# A minibinder interface on a BrnT family toxin

Target, a bacterial BrnT family toxin: MEFEWDNEKAVANFRKHGVRFEEASSVFGDALAITFNDPLHSVGEHRFLIFGVSHTGLLLVVSFAERGRRIRIISARKAARTERKIYEEDQTH

Starting minibinder, 85 residues: DPHVLTRAAAERMVREVAAEVKAEVGSTADYTFTVTPMEEGGRPFFLVRIEIRGGSATLRAAPRSPGPHEDLRHNLRIAFRALLQ

In silico complex, binder last:
Amino acid sequence: MEFEWDNEKAVANFRKHGVRFEEASSVFGDALAITFNDPLHSVGEHRFLIFGVSHTGLLLVVSFAERGRRIRIISARKAARTERKIYEEDQTH
Amino acid sequence: DPHVLTRAAAERMVREVAAEVKAEVGSTADYTFTVTPMEEGGRPFFLVRIEIRGGSATLRAAPRSPGPHEDLRHNLRIAFRALLQ
């Protein structure tokens, strides 16, 4: 699986969210990750969200698009408190 | 066998979780889904796809694991809560 991204967006994303796109790419190796279609935002490009755990154990939400066989990472952030609570509540049963 | 998730059981669980989450959030939205047996590197899995109002979620379910029913229920709740927002 090959990844690409805009370097200026990667720098801005790290400054804003504290998540490096290199770490974000590791979420695609999580067998329990869930991929969502993003609602209509962009003309001519389908965008997706992947929700899963990075190689360092962080629960992340990663926005991406498919470019042939490459994955273009658009943004990445840690899951919000409400998203983490849903994940954790299911684990206590 | 508690370590085995069948395709039929996965389909039932999709319907159960959909009803549960729809009631929880007060939604009447229609949805569709598929559960497709797949294989990657010799390891079988189910590819579960859910569509609601043009949004969709895709996830994998292991037919054999320590807790395949719990894992699938967990991921289905996340998917439906996100799609029904």

The site combined an exposed target strand, Ile34 to Asn37, with a neighboring surface that included Leu32, Phe51 and the helical residues Tyr87, Asp90 and Gln91. Strand 3 of the starting binder paired with the target strand through backbone hydrogen bonds, while binder helix 2 lay across the adjoining side chains.

All structures and binding effects described here were computed, and none was measured. Each step was made on the working design, meaning the best variant up to that point, and was compared with it.

## Helix 2 and the paired strand

Step 1 combined H74G and L83I, and predicted affinity fell steeply. On binder helix 2, His74 had hydrogen-bonded to target Asp90 and packed against Asp90 and Gln91, while Leu83 had grazed target Phe36. The variant could not be placed reliably. Glycine removes a side chain and tends to loosen a helix, but neither replacement was tested alone.

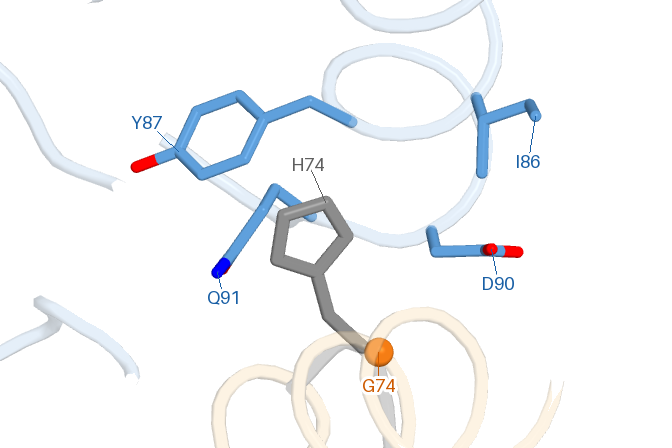
H74G beside target Ile86, Tyr87, Asp90 and Gln91, with the old side chain in gray, the new one in orange and target residues in blue. These views use one predicted model apiece and draw its polar contacts as dashes; the text counts only contacts that most of the models share.

Step 2, A82Q, gave a much poorer predicted binder. The methyl group of binder Ala82, late in helix 2, had rested on target Phe36. No dependable pose emerged with glutamine, whose polar amide may have been a poor partner for that aromatic surface.

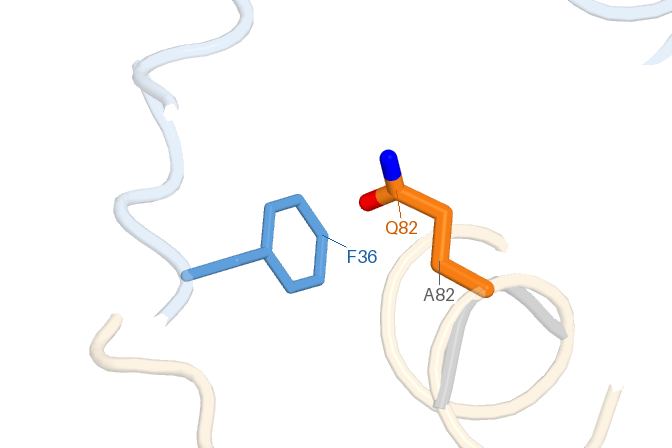
A82Q near target Phe36, with the variant laid onto the earlier design's pose.

The calculation strongly disfavored L83G in step 3. Binder Leu83 had made only marginal contact with target Phe36, so the interface alone did not explain why the binding mode became uncertain. The leucine may have supported helix 2 or the binder's own core.

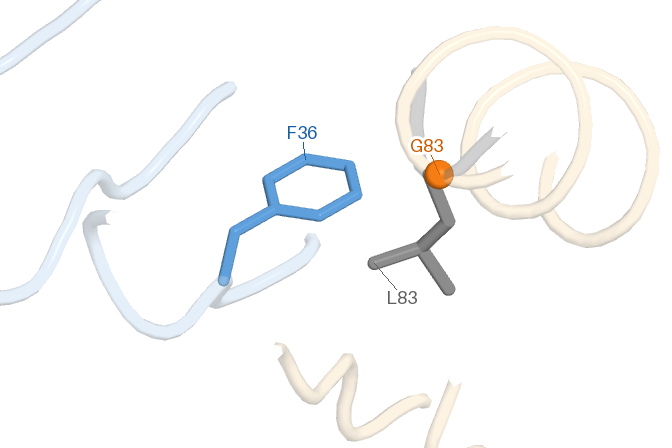
L83G near target Phe36, superimposed on the earlier pose.

In step 4, T58Q with H74L was predicted to destabilize the complex severely. Binder Thr58 had paired its backbone with target Thr35, and binder His74 had offered target Asp90 a hydrogen bond that a leucine side chain cannot make. The model gave no trustworthy arrangement, and the loss could not be assigned to either replacement. The starting sequence remained the working design.

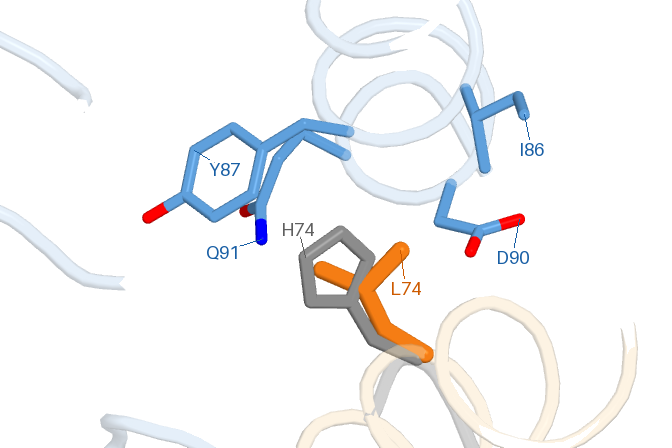
H74L overlaid on the earlier pose, with target Ile86, Tyr87, Asp90 and Gln91.

## Around target Ile34 and Phe36

Step 5 introduced L59M, and predicted affinity rose sharply. At this strand 3 position, leucine and methionine both packed against target Ile34, and the flexible, unbranched methionine may have fitted it more closely. Elsewhere, binder Gly54 gained a backbone hydrogen bond to target Asn37, while binder Ser56 lost a hydrogen bond to Asn37 and binder His74 lost its bond to target Asp90. This variant became the working design.

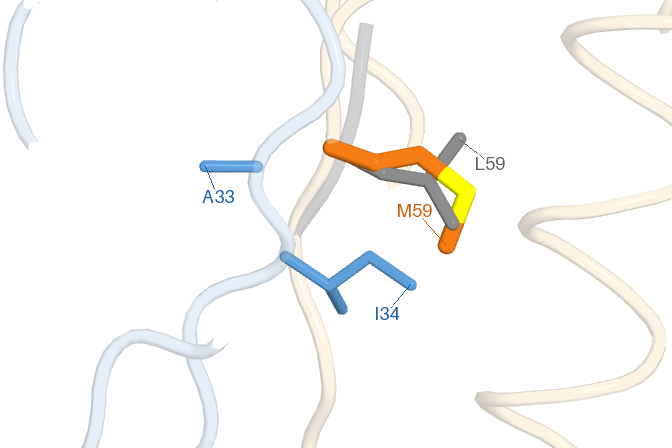
L59M beside target Ala33 and Ile34.

With A57S and D71H in step 6, predicted affinity was far lower. Binder Ala57 on strand 3 had sat against target Phe36, and binder Asp71 on helix 2 against target Leu32. Serine added polarity next to an aromatic ring and histidine added bulk, but the new contacts could not be modelled with confidence.

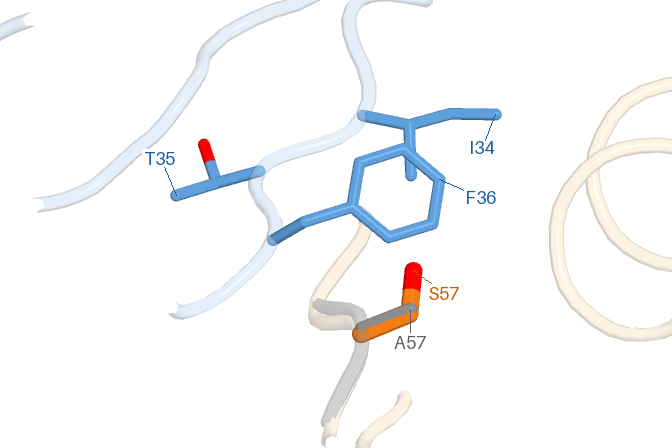
A57S on the earlier pose, with target Ile34, Thr35 and Phe36.

Step 7 paired M59R with I78F and was heavily disfavored. Binder Met59 had contacted target Ile34, and binder Ile78 had reached from helix 2 into the patch formed by target Ile34, Phe51, Ile86 and Tyr87. No convincing complex resulted. Either a charge or a rigid ring could have disrupted this hydrophobic packing.

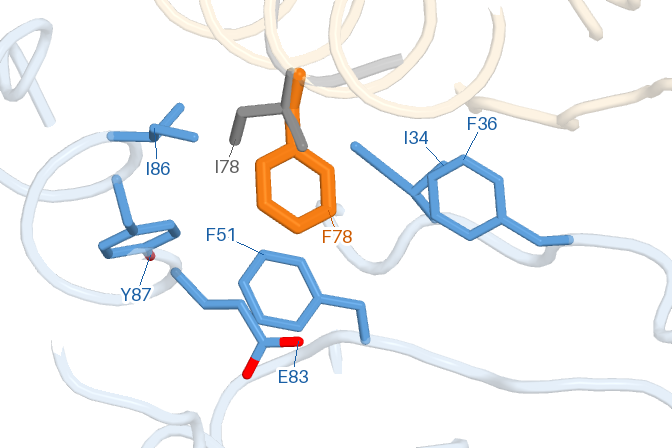
I78F on the earlier pose, among target Ile34, Phe36, Phe51, Glu83, Ile86 and Tyr87.

N75S and A79E, both on helix 2, made a far poorer predicted binder in step 8. Binder Asn75 had hydrogen-bonded to the backbone of target Leu32 and leaned on Ile34, while binder Ala79 had lightly touched target Phe36. The variant's placement was unresolved. Serine may have been too short for the hydrogen bond, or glutamate unwelcome near nonpolar side chains.

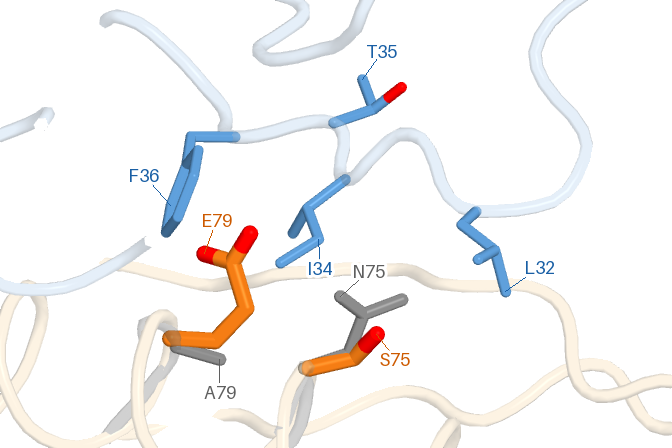
N75S and A79E on the earlier pose, with target Leu32, Ile34, Thr35 and Phe36.

## The helix face toward target Leu32 and Ile86 to Gln91

Step 9, T58V with H74R, left predicted affinity about the same. Binder Val58 preserved the backbone pairing with target Thr35. Binder Arg74 packed against target Tyr87 and Asp90, as histidine had, and also reached Gln91, while binder Arg81 gained contact with target Ile86. The added contacts brought no clear net benefit, and the pair was not carried forward.

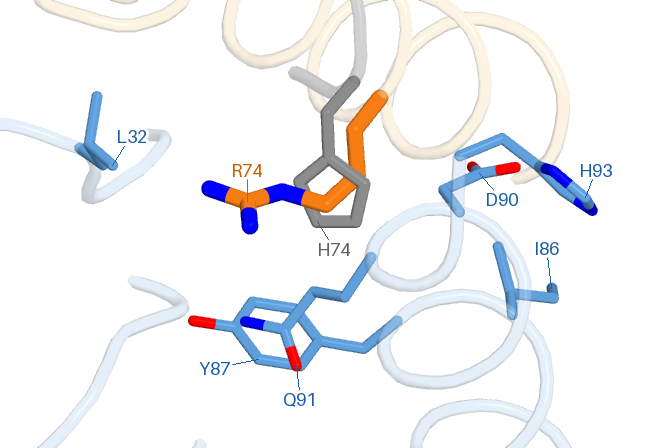
H74R with target Leu32, Ile86, Tyr87, Asp90, Gln91 and His93.

Predicted affinity fell a long way with T58W and I78M in step 10. Binder Thr58 had paired with target Thr35 and binder Ile78 had filled the hydrophobic patch, but the variant had no well-defined position on the target. The bulky tryptophan, the loss of isoleucine's branched shape, or both could have been responsible.

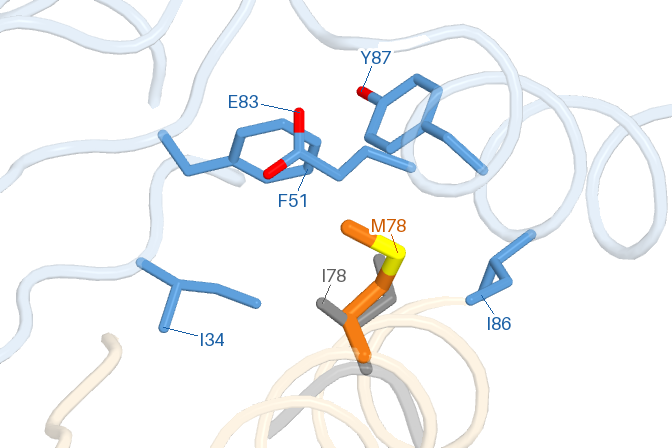
I78M among target Ile34, Phe51, Glu83, Ile86 and Tyr87.

Step 11 made D71H alone, and predicted affinity was lower. Binder His71 packed against target Leu32 as aspartate had, and binder Ser56 regained a hydrogen bond to target Asn37, so the contacts did not account for the decline. The loss was smaller than in step 6, suggesting that A57S had carried a cost of its own.

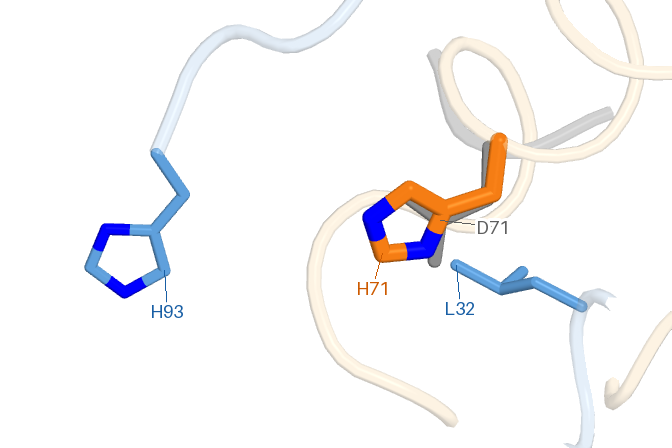
D71H beside target Leu32 and His93.

I78V, in step 12, was predicted to destabilize the complex. Binder Val78 still met target Ile34, Phe51, Ile86 and Tyr87 but, being one carbon smaller, probably filled the space less well. Binder Gly54 and Ser56 also lost backbone hydrogen bonds to target Asn37, although Ser56 gained a different bond to that residue.

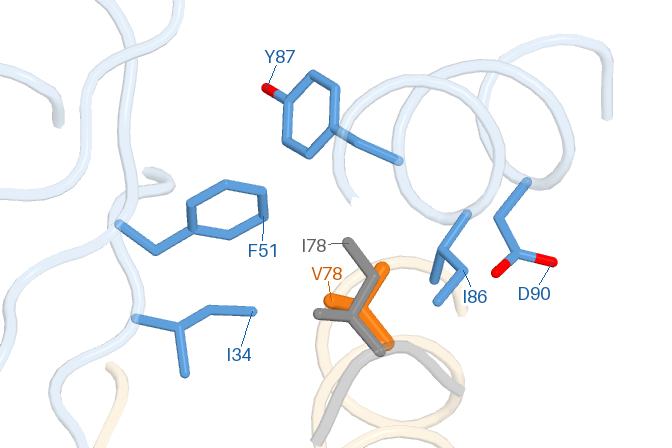
I78V with target Ile34, Phe51, Ile86, Tyr87 and Asp90.

In step 13, R81S was strongly disfavored by the calculation. Binder Arg81 on helix 2 had formed a salt bridge with target Asp90, whereas serine only brushed target Ile86. Losing both the reach and the positive charge was a plausible cause. The working design still carried L59M alone.

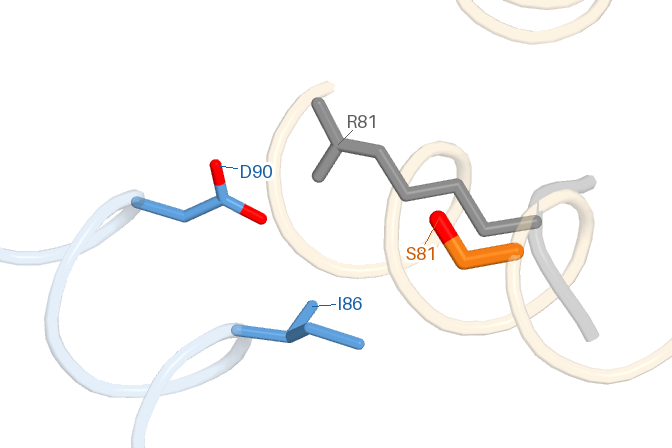
R81S beside target Ile86 and Asp90.

## Along strand 3 and beside target Phe36

Step 14, A57T, produced a much poorer predicted binder. Binder Ala57 had lain against target Phe36, and the threonine variant yielded no reliable pose. Together with step 6, this suggested that the position had little tolerance for a hydroxyl group or extra volume.

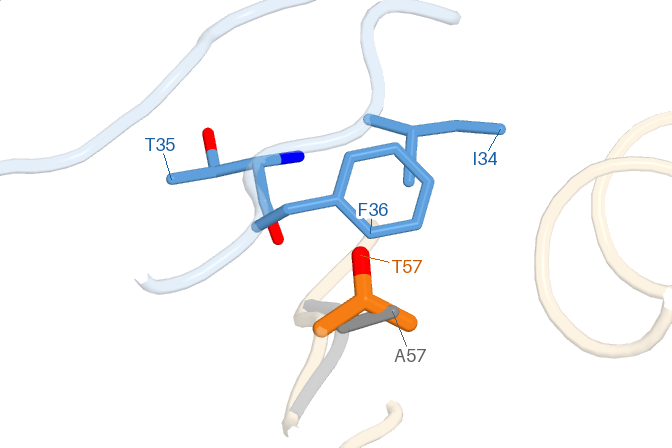
A57T on the earlier pose, with target Ile34, Thr35 and Phe36.

G55Y, in step 15, was predicted to stabilize the complex. Binder Gly55, at the start of strand 3, had scarcely contacted target Asn37, whereas tyrosine packed against target Pro39. Aromatic rings often sit well on proline, which may explain the gain. The replacement joined L59M in the working design.

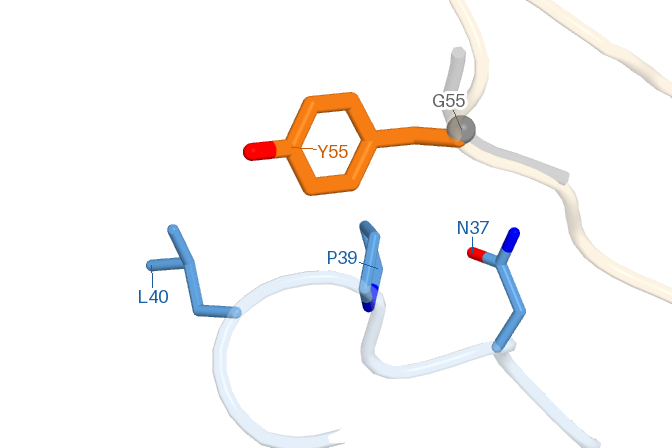
G55Y with target Asn37, Pro39 and Leu40.

After A79Y in step 16, predicted affinity was much lower. Binder Ala79 on helix 2 had just reached target Ile34 and Phe36, and the tyrosine variant could not be positioned with any certainty. There was probably too little room for a large side chain, a reading also consistent with the glutamate in step 8.

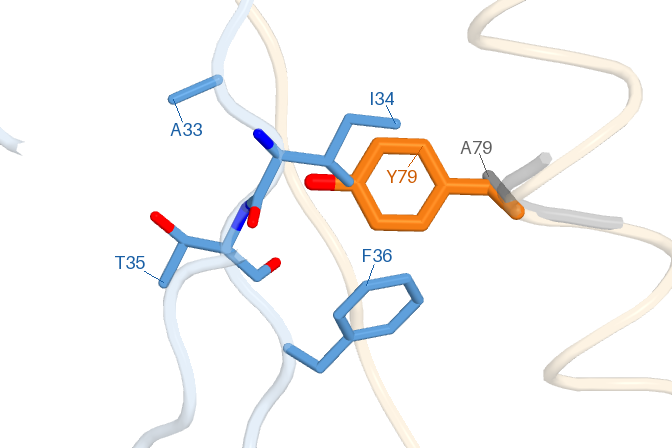
A79Y on the earlier pose, with target Ala33, Ile34, Thr35 and Phe36.

Step 17 made T58I, and predicted affinity fell. Threonine and isoleucine at this binder position formed the same backbone hydrogen bond with target Thr35, so the contacts left the difference unexplained. Valine had seemed tolerated in step 9, but only in company with H74R, which could have masked a cost.

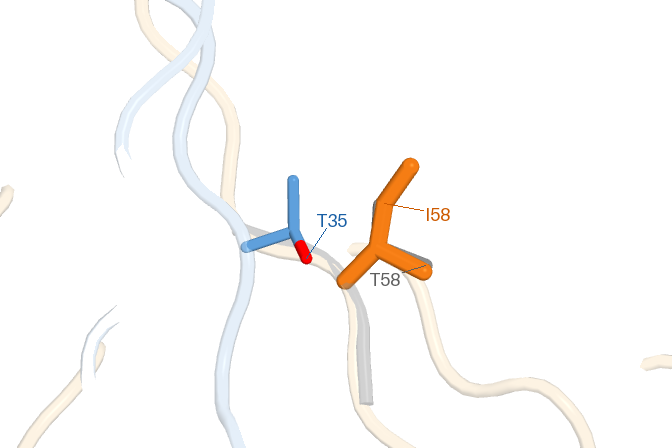
T58I opposite target Thr35.

## The loop before strand 3 and the target helix

Step 18 combined G54H and A82F and gave a better predicted binder. In the binder loop, His54 kept the backbone hydrogen bond that glycine had made to target Asn37. On helix 2, Ala82 had packed only against target Phe36, whereas Phe82 also reached target Phe51, Glu83 and Ile86. Broader nonpolar packing was a plausible contributor, and the result suggested that polarity rather than size had counted against glutamine in step 2. Neither replacement was isolated, however, and both entered the working design.

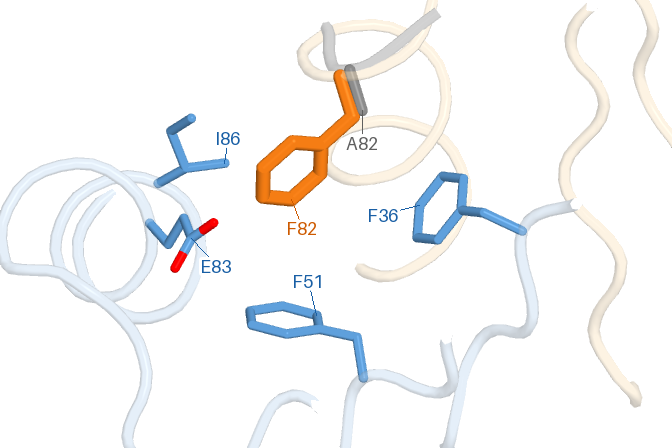
A82F among target Phe36, Phe51, Glu83 and Ile86.

With R77N in step 19, predicted affinity was essentially unchanged. Binder Arg77 on helix 2 had packed against target Asp90 and formed a salt bridge with it. Asparagine contacted target Gln91 instead, and binder His74 lost its packing against Asp90. This salt bridge therefore appeared dispensable, although the working design retained arginine.

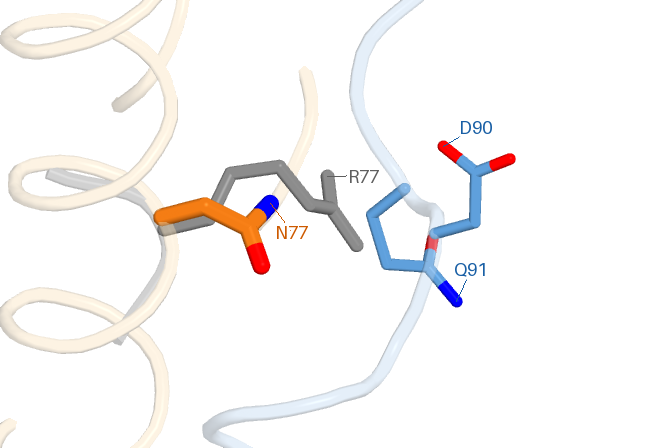
R77N beside target Asp90 and Gln91.

## The whole interface

The best design overall came from step 18 and carried G54H, G55Y, L59M and A82F. Its predicted affinity was far higher than that of the start, and its interface was modelled with confidence.

Final minibinder: DPHVLTRAAAERMVREVAAEVKAEVGSTADYTFTVTPMEEGGRPFFLVRIEIRHYSATMRAAPRSPGPHEDLRHNLRIAFRFLLQ

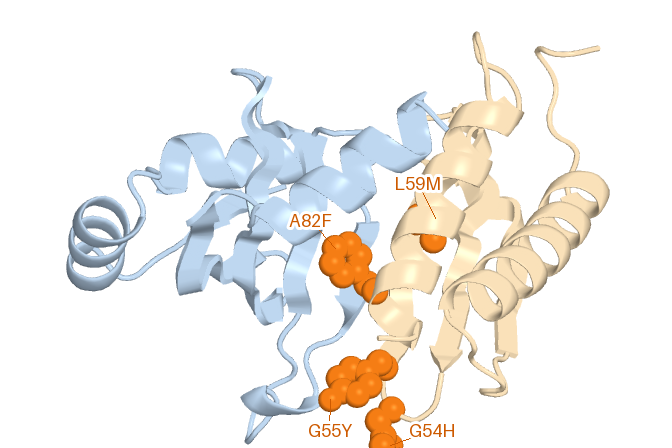
The final complex, with the target in pale blue, the binder in pale orange and side chains that differ from the start as orange spheres.

The predictions favored a binder that paired with target Thr35 and Asn37 through the backbone at positions 54, 56 and 58. Along that strand they preferred tyrosine at 55 against target Pro39, a small alanine at 57 against target Phe36, threonine over isoleucine at 58, and methionine at 59 against target Ile34.

On binder helix 2, the favored design placed Ile78 and Phe82 on the hydrophobic surface around target Phe51 and Ile86, with Asp71 and Asn75 facing target Leu32 and His74 against the target helix. Binder Arg81 mattered more than Arg77, although in the final model it packed against target Ile86 rather than bridging to Asp90.

Taken singly, the binder changes to avoid were threonine at 57, isoleucine at 58, histidine at 71, the smaller valine at 78, bulky tyrosine at 79, short serine at 81, polar glutamine at 82 and glycine at 83. Other disfavored choices, including arginine at 59, glycine or leucine at 74, serine at 75 and phenylalanine or methionine at 78, appeared only in paired replacements, so the predictions against them were less certain.